The target was a CHRD domain-containing protein from Pedobacter.

Target sequence: MNLFTLKRHCLMPALALLFFSACKKKEVVSDIYTIRQWKSDLSVNNVVPAITGRTDHAVAVCYLMTDNKLYYYLYFDTPLNNGDTPTKAIIYSGVAGANGAVLIDLNNGAFNTAREVKGFVELSAQTIADLNSKTLYLQIASSQQATGLVRGTLTSY

Starting minibinder sequence: QKLGNLTEEELEKAVKEELEILPGKKFREKAFEKLEKHADKILEEVLKNPEKLKDKKFSQKFFNQYVLEKGLPEISADTLSRAVYERYAKQ

Co-folded model of the target and the binder:
């Protein structure tokens, strides 16, 4: 099975005069790029205080980009136990084994039928500084576990 | 051209290796499937800028534009850039 077949493009700003010569249409390259990215492996076992009788698991990736937005993708890779429904995702400042302070409410919408949600939040300069300097975890709450169902350290990669 | 030395199998391997950094097997499989659906378009865009894609910062910006425009947040632009850059630069 062929996954990729590679074939080609483009342009330097210093060549603006060549653009005026009606050369071929160029591809626009965005100035928005990733400053830093994080991943998280979220499990019930990391929630404080302990939750019993659950085996829920989720994964997350987050990207801080040059437009000062944190883009996120959240995914429960197994159906939630007990017909539960995921709700709010929040990034906290804190260490494993203790509950920390809210740093970023992701303001996420509802997870879709594939158990995923994506979006972004705009961040202040202070929140960006904290995001880059503090120990972080992500926690996703649910209808049956309103303070948190799954939790994982937010690890830069 | 130098990208003609990269086979689809080599790119597939590079992408799968870079995706191993992501947590969870089902998530990695989902990310891989998303890339596969866009493989020909990704290839076409890479071939438009083959020498510039050796520059890691340029390739990150380029793939970030692609990821954002195509709504592929499961896959980071840095992950795509590393897969292509490592294979292309090693050739």
């Amino acid at each position: 099975m062929n996954l990729f077949t590679l074939k080609r493009h483009c342009l330097m700003p210093a060549l603006a005069l060549l653009f005026f010569s009606a050369c071929k249409k160029k591809e626009v390259v965005s100035d928005i790029y990733t400053i830093r990215q994080w991943k998280s492996d979220l499990s019930v076992n990391n929630v404080v205080p302990a939750i019993t009788g659950r085996t829920d698991h989720a994964v997350a990736v987050c990207y801080l980009m040059t437009d000062n937005k944190l883009y996120y993708y959240l995914y429960f890779d197994t159906p939630l136990n007990n017909g539960d429904t995921p709700t709010k995702a929040i990034i906290y400042s804190g260490v494993a084994g203790a509950n920390g302070a809210v740093l970023i409410d992701l303001n996420n919408g509802a997870f879709n039928t594939a158990r995923e949600v994506k979006g972004f939040v705009e961040l202040s300069a202070q929140t960006i500084a904290d995001l880059n300097s503090k120990t972080l975890y992500l926690q996703i709450a649910s209808s049956q576990q309103a303070t948190g169902l799954v939790r994982g350290t937010l690890t830069s990669y | 051209q130098k990208l003609g030395n990269l086979t689809e199998e080599e790119l597939e391997k590079a992408v799968k290796e870079e995706l191993e950094i992501l947590p969870g097997k089902k998530f990695r499989e989902k990310a891989f499937e998303k890339l596969e659906k866009h493989a020909d378009k990704i290839l076409e865009e890479v071939l438009k800028n083959p020498e510039k894609l050796k520059d890691k910062k340029f390739s990150q910006k380029f793939f970030n534009q692609y990821v954002l425009e195509k709504g592929l947040p499961e896959i980071s632009a840095d992950t795509l850039s590393r897969a292509v850059y490592e294979r292309y630069a090693k050739q």

Every structure and binding outcome described here was computed, and none was measured.

Trial 1 changed binder Leu6 to Val and Glu74 to Asp: predicted binding deteriorated sharply versus the template (the best design so far, initially the starting sequence). Leu6 had made no steady target contact, while Glu74, in a loop, had rested on target Tyr73 near the like-charged Glu116. The variant could not be placed reliably, and the two edits' effects were not separable.

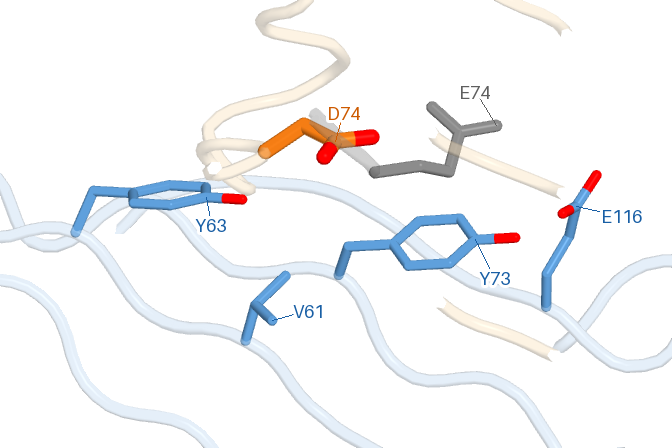
Glu74 to Asp overlaid on the earlier pose, with the old side chain gray, the new one orange, and target Val61, Tyr63, Tyr73 and Glu116 blue. Here and below, any dashes link polar atoms that lie close in one sampled model; the text goes by what most predictions agree on, which may be fewer bonds.

In trial 2, modelled binding after Asp40 to Asn and Leu47 to Ile remained comparable. The pose shifted, but neither binder position engaged the target consistently before or after. The template was retained.

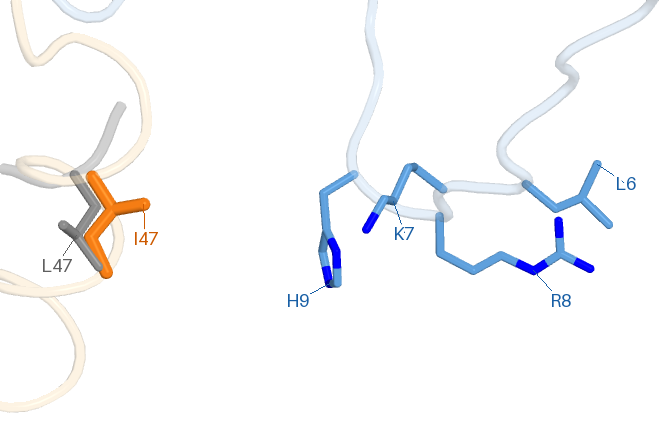
Leu47 to Ile, with target Leu6, Lys7, Arg8 and His9.

The predicted effect of trial 3, Glu45 to Lys, was beneficial, and this variant became the template. Glu45, in binder helix 2, had only grazed target Glu27. Reversing the charge may have eased repulsion, but the lysine found no steady partner and the pose moved, so the contacts left the gain unexplained.

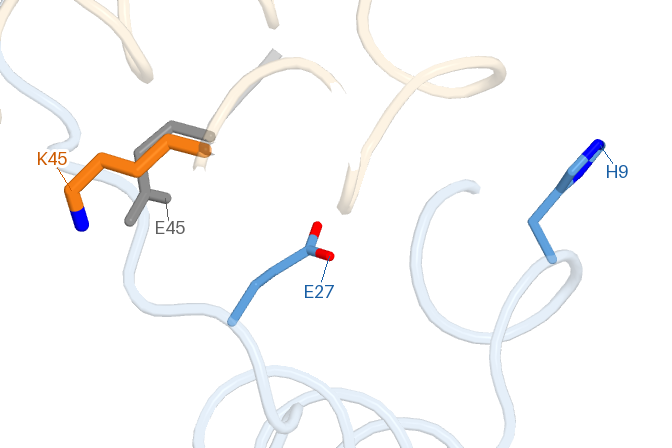
Glu45 to Lys, with target His9 and Glu27.

For the Ile75 to Asn variant of trial 4, computed affinity declined steeply. This binder loop residue had only brushed target Tyr63, yet the variant had no dependable pose. Its hydrophobic side chain may have supported the loop's shape.

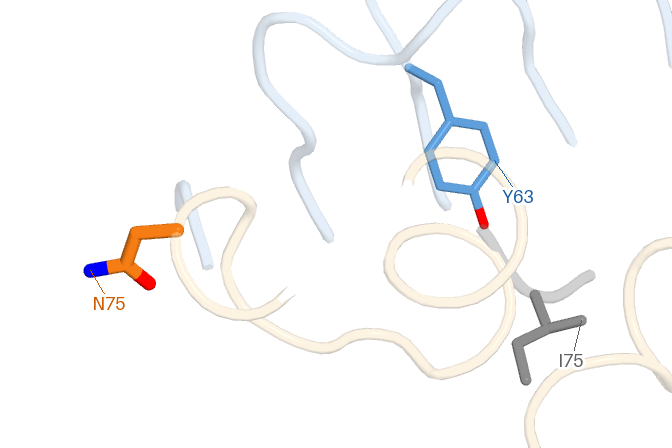
Ile75 to Asn overlaid on the earlier pose, with target Tyr63.

The verdict on trial 5, Ser76 to Tyr, was essentially unchanged predicted binding. The serine had hydrogen-bonded to target Gln37 and lain against Tyr63, whereas the tyrosine held no steady contact. Binder Gly71 and Pro73 lost backbone hydrogen bonds and Leu68 left target Tyr71, but Ile75 gained a backbone bond to Tyr63, perhaps compensating. The edit was not kept.

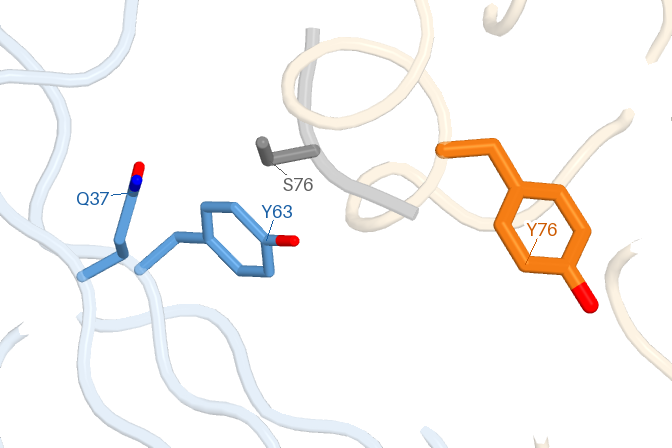
Ser76 to Tyr, with target Gln37 and Tyr63.

The trial 6 variant, Lys26 to Gly with Lys61 to Glu, was a weaker predicted binder than the template. Glycine largely gave up the packing of Lys26 against target Asp77. In binder helix 4, Lys61 had contacted target Val29, Ser30 and Tyr33 and formed a salt bridge with Asp31; glutamate kept only Tyr33. Either a negative charge near Asp31 or a helix-weakening glycine could have been responsible.

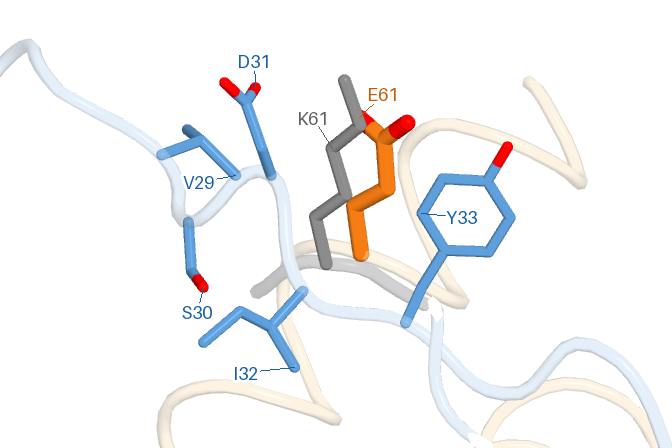
Lys61 to Glu, with target Val29, Ser30, Asp31 and Tyr33.

Trial 7 changed Pro23 to Gln: expected binding fell far below that of the template. The binder's proline had sat against Lys39, Asp41 and Val59 on the target's strands, and no reliable pose was found without it. Its compact ring probably both fitted this surface and stiffened the loop.

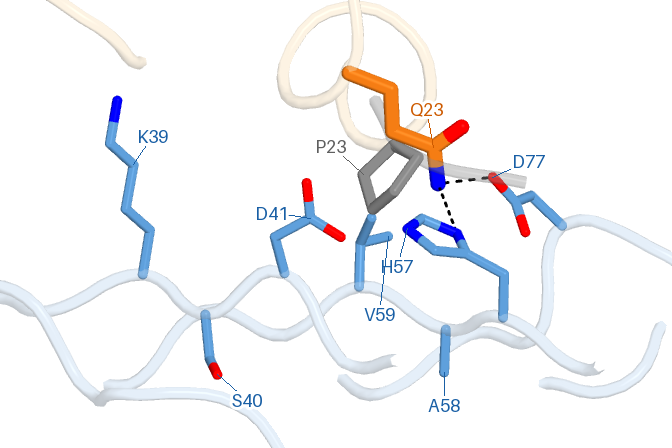
Pro23 to Gln, with target Lys39, Ser40, Asp41 and Val59.

In trial 8, predicted binding after Leu22 to Glu deteriorated greatly. Leu22, in the same binder loop, had packed against target Tyr157, and the variant's placement was uncertain. A carboxylate was presumably a poor substitute for a nonpolar group against an aromatic ring.

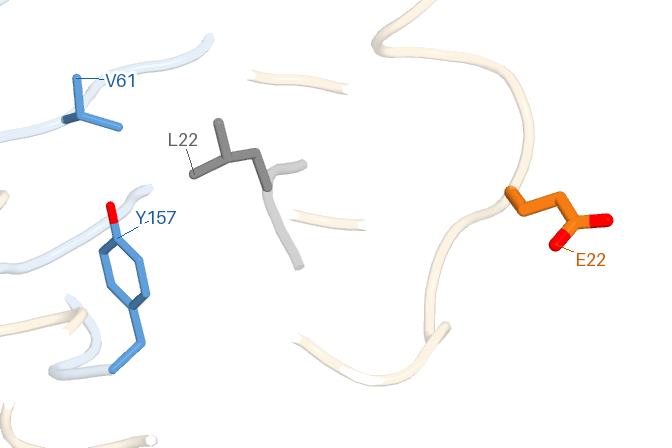
Leu22 to Glu overlaid on the earlier pose, with target Val61 and Tyr157.

The modelled effect of trial 9, Gly24 to Asp, was strongly detrimental. The binder's glycine had made only glancing contact with target Val59 and Asp77, and the variant gave no credible pose. Aspartate may have crowded the site, repelled Asp77 or restricted the loop's backbone.

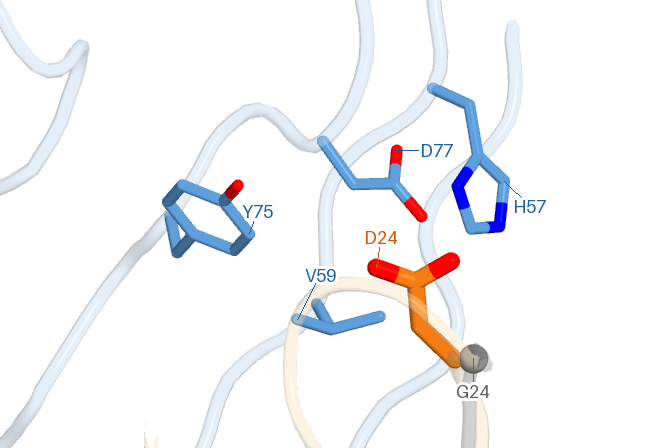
Gly24 to Asp overlaid on the earlier pose, with target Val59, Tyr75 and Asp77.

For the Leu68 to Ala variant of trial 10, predicted affinity held steady. Alanine lost the contacts that this helix 4 leucine had made with target Met65 and Tyr71, suggesting that they were dispensable in this template. Leu68 was retained.

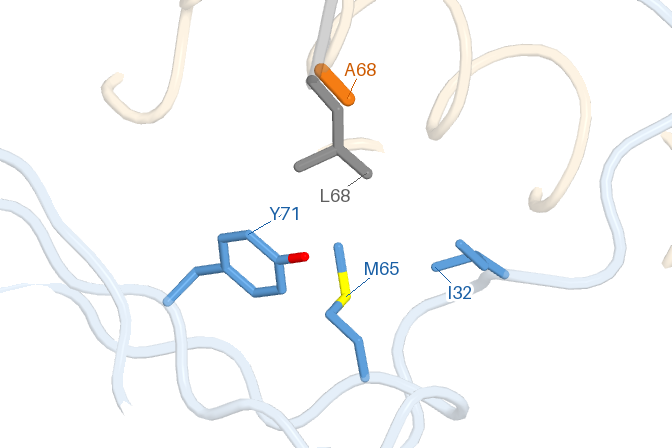
Leu68 to Ala, with target Ile32, Met65 and Tyr71.

The verdict on trial 11, Gln60 to Lys with Lys61 to Gln, was improved predicted binding, and both edits entered the template. Binder position 60 skimmed target Tyr33 and Thr34 before and after. Gln61 kept Tyr33 but lost Val29, Ser30 and the Asp31 salt bridge. These contacts did not account for the gain, and neither edit could be credited alone.

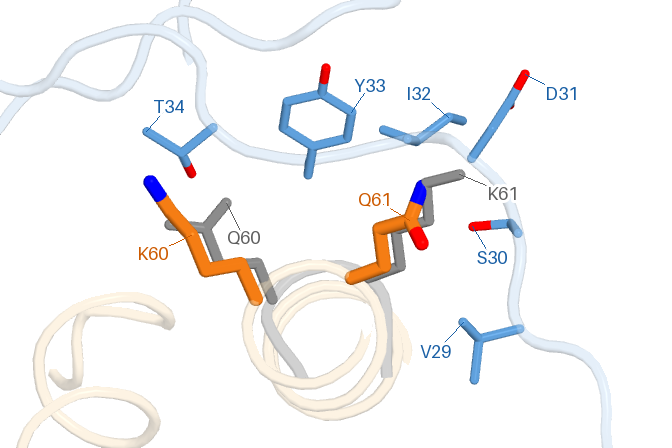
Gln60 to Lys and Lys61 to Gln, with target Val29, Ser30, Asp31, Tyr33 and Thr34.

The trial 12 variant, Lys30 to Ile, was a stronger predicted binder than the template and replaced it. In helix 2, the lysine had contacted target Tyr73 and Tyr75 and formed a salt bridge with Glu116; isoleucine kept only Tyr75. As the pose shifted, binder Pro23 reached target Ser40, while Phe27 left Tyr75. Binder Gln61 exchanged its Tyr33 contact for a hydrogen bond to Asp31, and Asn64 moved its hydrogen bond from the backbone of target Ile32 to that of Thr34. Nonpolar packing on Tyr75, or the reseating itself, may have outweighed the lost salt bridge.

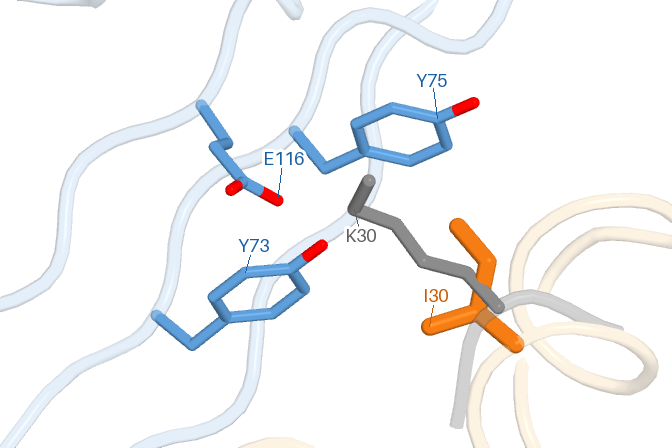
Lys30 to Ile, with target Tyr73, Tyr75 and Glu116.

Trial 13 changed Lys48 to Arg: computed binding stayed level with the template, which was retained. The pose moved, but this binder loop position kept its charge and had no lasting target contact with either side chain.

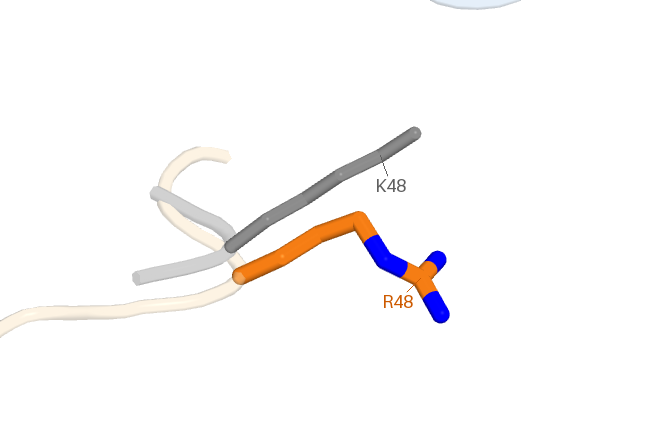
Lys48 to Arg, with the old binder overlaid on the new pose and no target residue near enough to draw.

In trial 14, expected binding after Pro50 to Ala deteriorated severely. Pro50, in binder helix 3, had no steady target contact, so the loss of a reliable pose had no direct explanation at the interface. The proline may have helped shape the binder's fold.

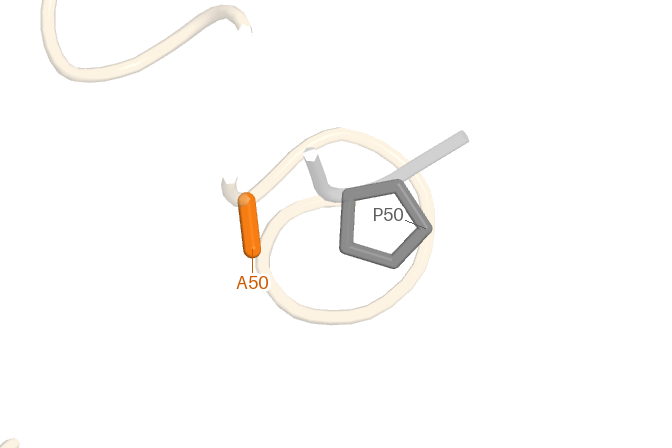
Pro50 to Ala overlaid on the earlier pose, with no target residue near enough to draw.

The predicted effect of trial 15, Glu74 to Gly, was highly detrimental. In this template, the glutamate had packed against target Tyr73 and formed a salt bridge with Lys118, despite the nearby Glu116. Glycine could supply neither interaction, and the pose became uncertain. Together with trial 1, this suggested that side-chain reach mattered, although aspartate was never tested alone.

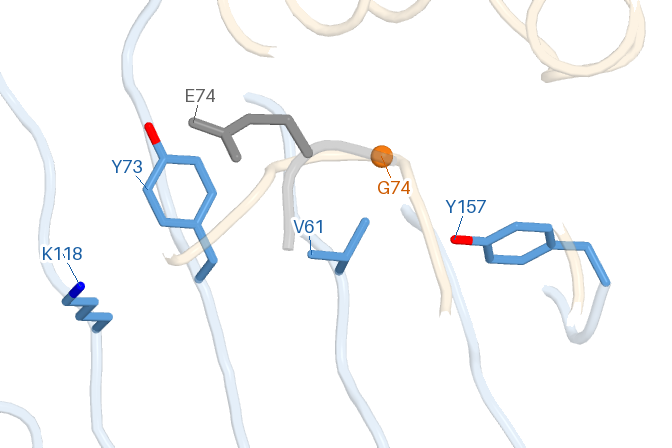
Glu74 to Gly, with target Val61, Tyr73, Lys118 and Tyr157.

For the Gln61 to Leu variant of trial 16, modelled affinity declined sharply. Leucine could not reproduce the glutamine's hydrogen bond to target Asp31, and no dependable pose emerged. A need for a hydrogen-bond donor would fit the lysine, glutamine, glutamate and leucine results at this binder position.

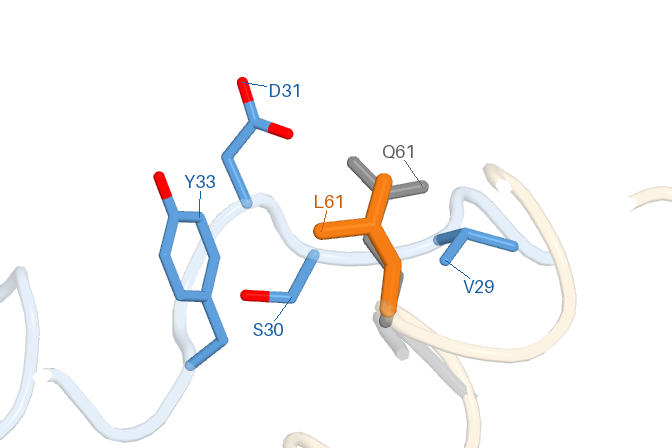
Gln61 to Leu overlaid on the earlier pose, with target Val29, Ser30, Asp31 and Tyr33.

The verdict on trial 17, Leu68 to Gln, was greatly reduced predicted binding. The leucine had nestled against target Ile32, Met65 and Tyr71, and the variant could not be positioned with confidence. Since alanine had been tolerated, albeit in an earlier template, a polar amide on this hydrophobic patch was a likelier cause than lost packing alone.

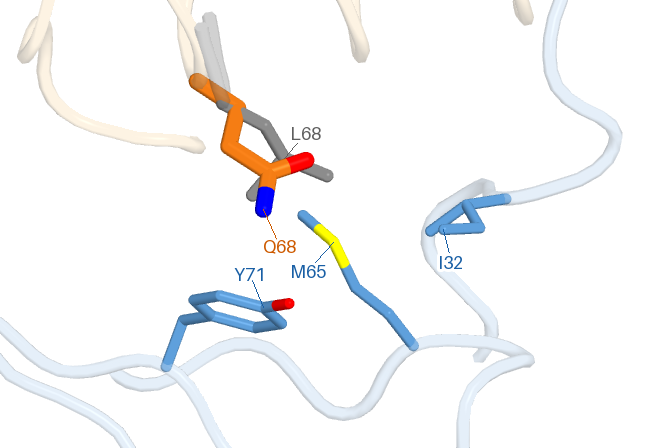
Leu68 to Gln overlaid on the earlier pose, with target Ile32, Met65 and Tyr71.

The trial 18 variant, Phe62 to Leu with Gln65 to Asn, was a much weaker predicted binder than the template. Both helix 4 positions gained contact: Leu62 grazed target Val29, and Asn65 packed against Val29 and Ser30 and hydrogen-bonded to the Ser30 backbone, where Gln65 had barely reached. However, the pose shifted. Binder Pro23 traded target Ser40 and Asp41 for Val61, and Ile30 lost Tyr75, which Lys26 took up. This displacement may have cost more than the new contacts supplied, though neither edit was isolated.

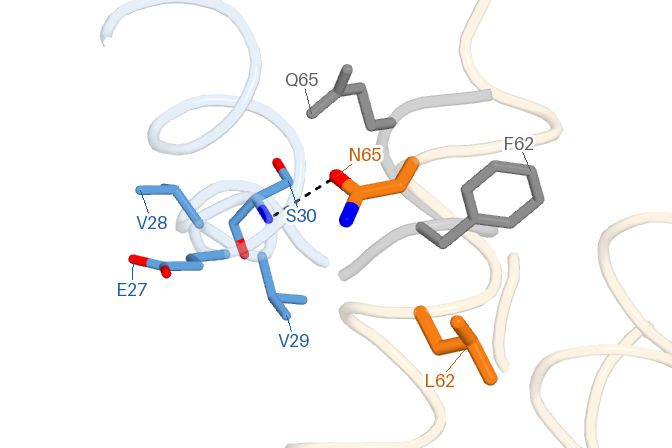
Phe62 to Leu and Gln65 to Asn, with target Glu27, Val28, Val29 and Ser30.

The best design overall came from trial 12 and carried Lys30 to Ile, Glu45 to Lys, Gln60 to Lys and Lys61 to Gln. Its interface was modelled with confidence, and its predicted binding far exceeded that of the starting design.

Final sequence: QKLGNLTEEELEKAVKEELEILPGKKFREIAFEKLEKHADKILEKVLKNPEKLKDKKFSKQFFNQYVLEKGLPEISADTLSRAVYERYAKQ

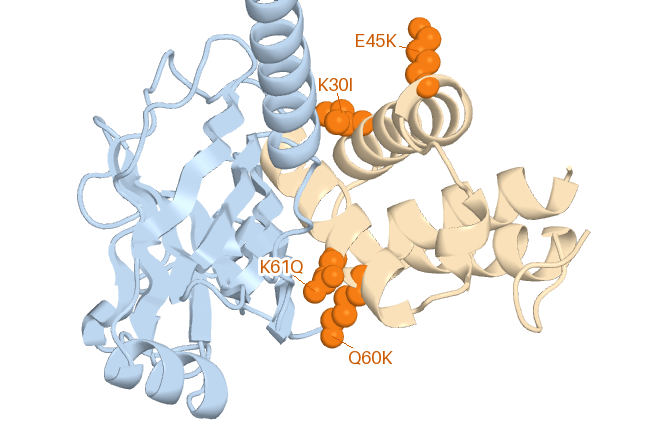
The final complex, with the target pale blue, the binder pale orange and side chains that differ from the start as orange spheres.

On the target's strands and the adjacent Tyr157, the predictions favored nonpolar binder residues: Leu22 against Tyr157, Pro23 against Lys39 to Asp41 and Val59, and Ile30 against Tyr75, with glycine kept at position 24. Phe27 on target Val59, Val61 and Tyr73, and backbone hydrogen bonds from binder Ile21, Gly71 and Pro73, also carried the interface but were not tested by edits. At target Lys118, the favored partner was the long, acidic Glu74.

Along the target loop from Asp31 to Thr34, the predictions favored polar donors, with binder Gln61 bonded to Asp31 and the untested Asn64 to Thr34. Beside target Ile32, Met65 and Tyr71, they favored a nonpolar residue at binder position 68. They argued against acids at binder positions 22 and 24, glutamine at 23 or 68, leucine and possibly glutamate at 61, and shortening Glu74. They also favored keeping Pro50 and Ile75, despite how little either touched the target.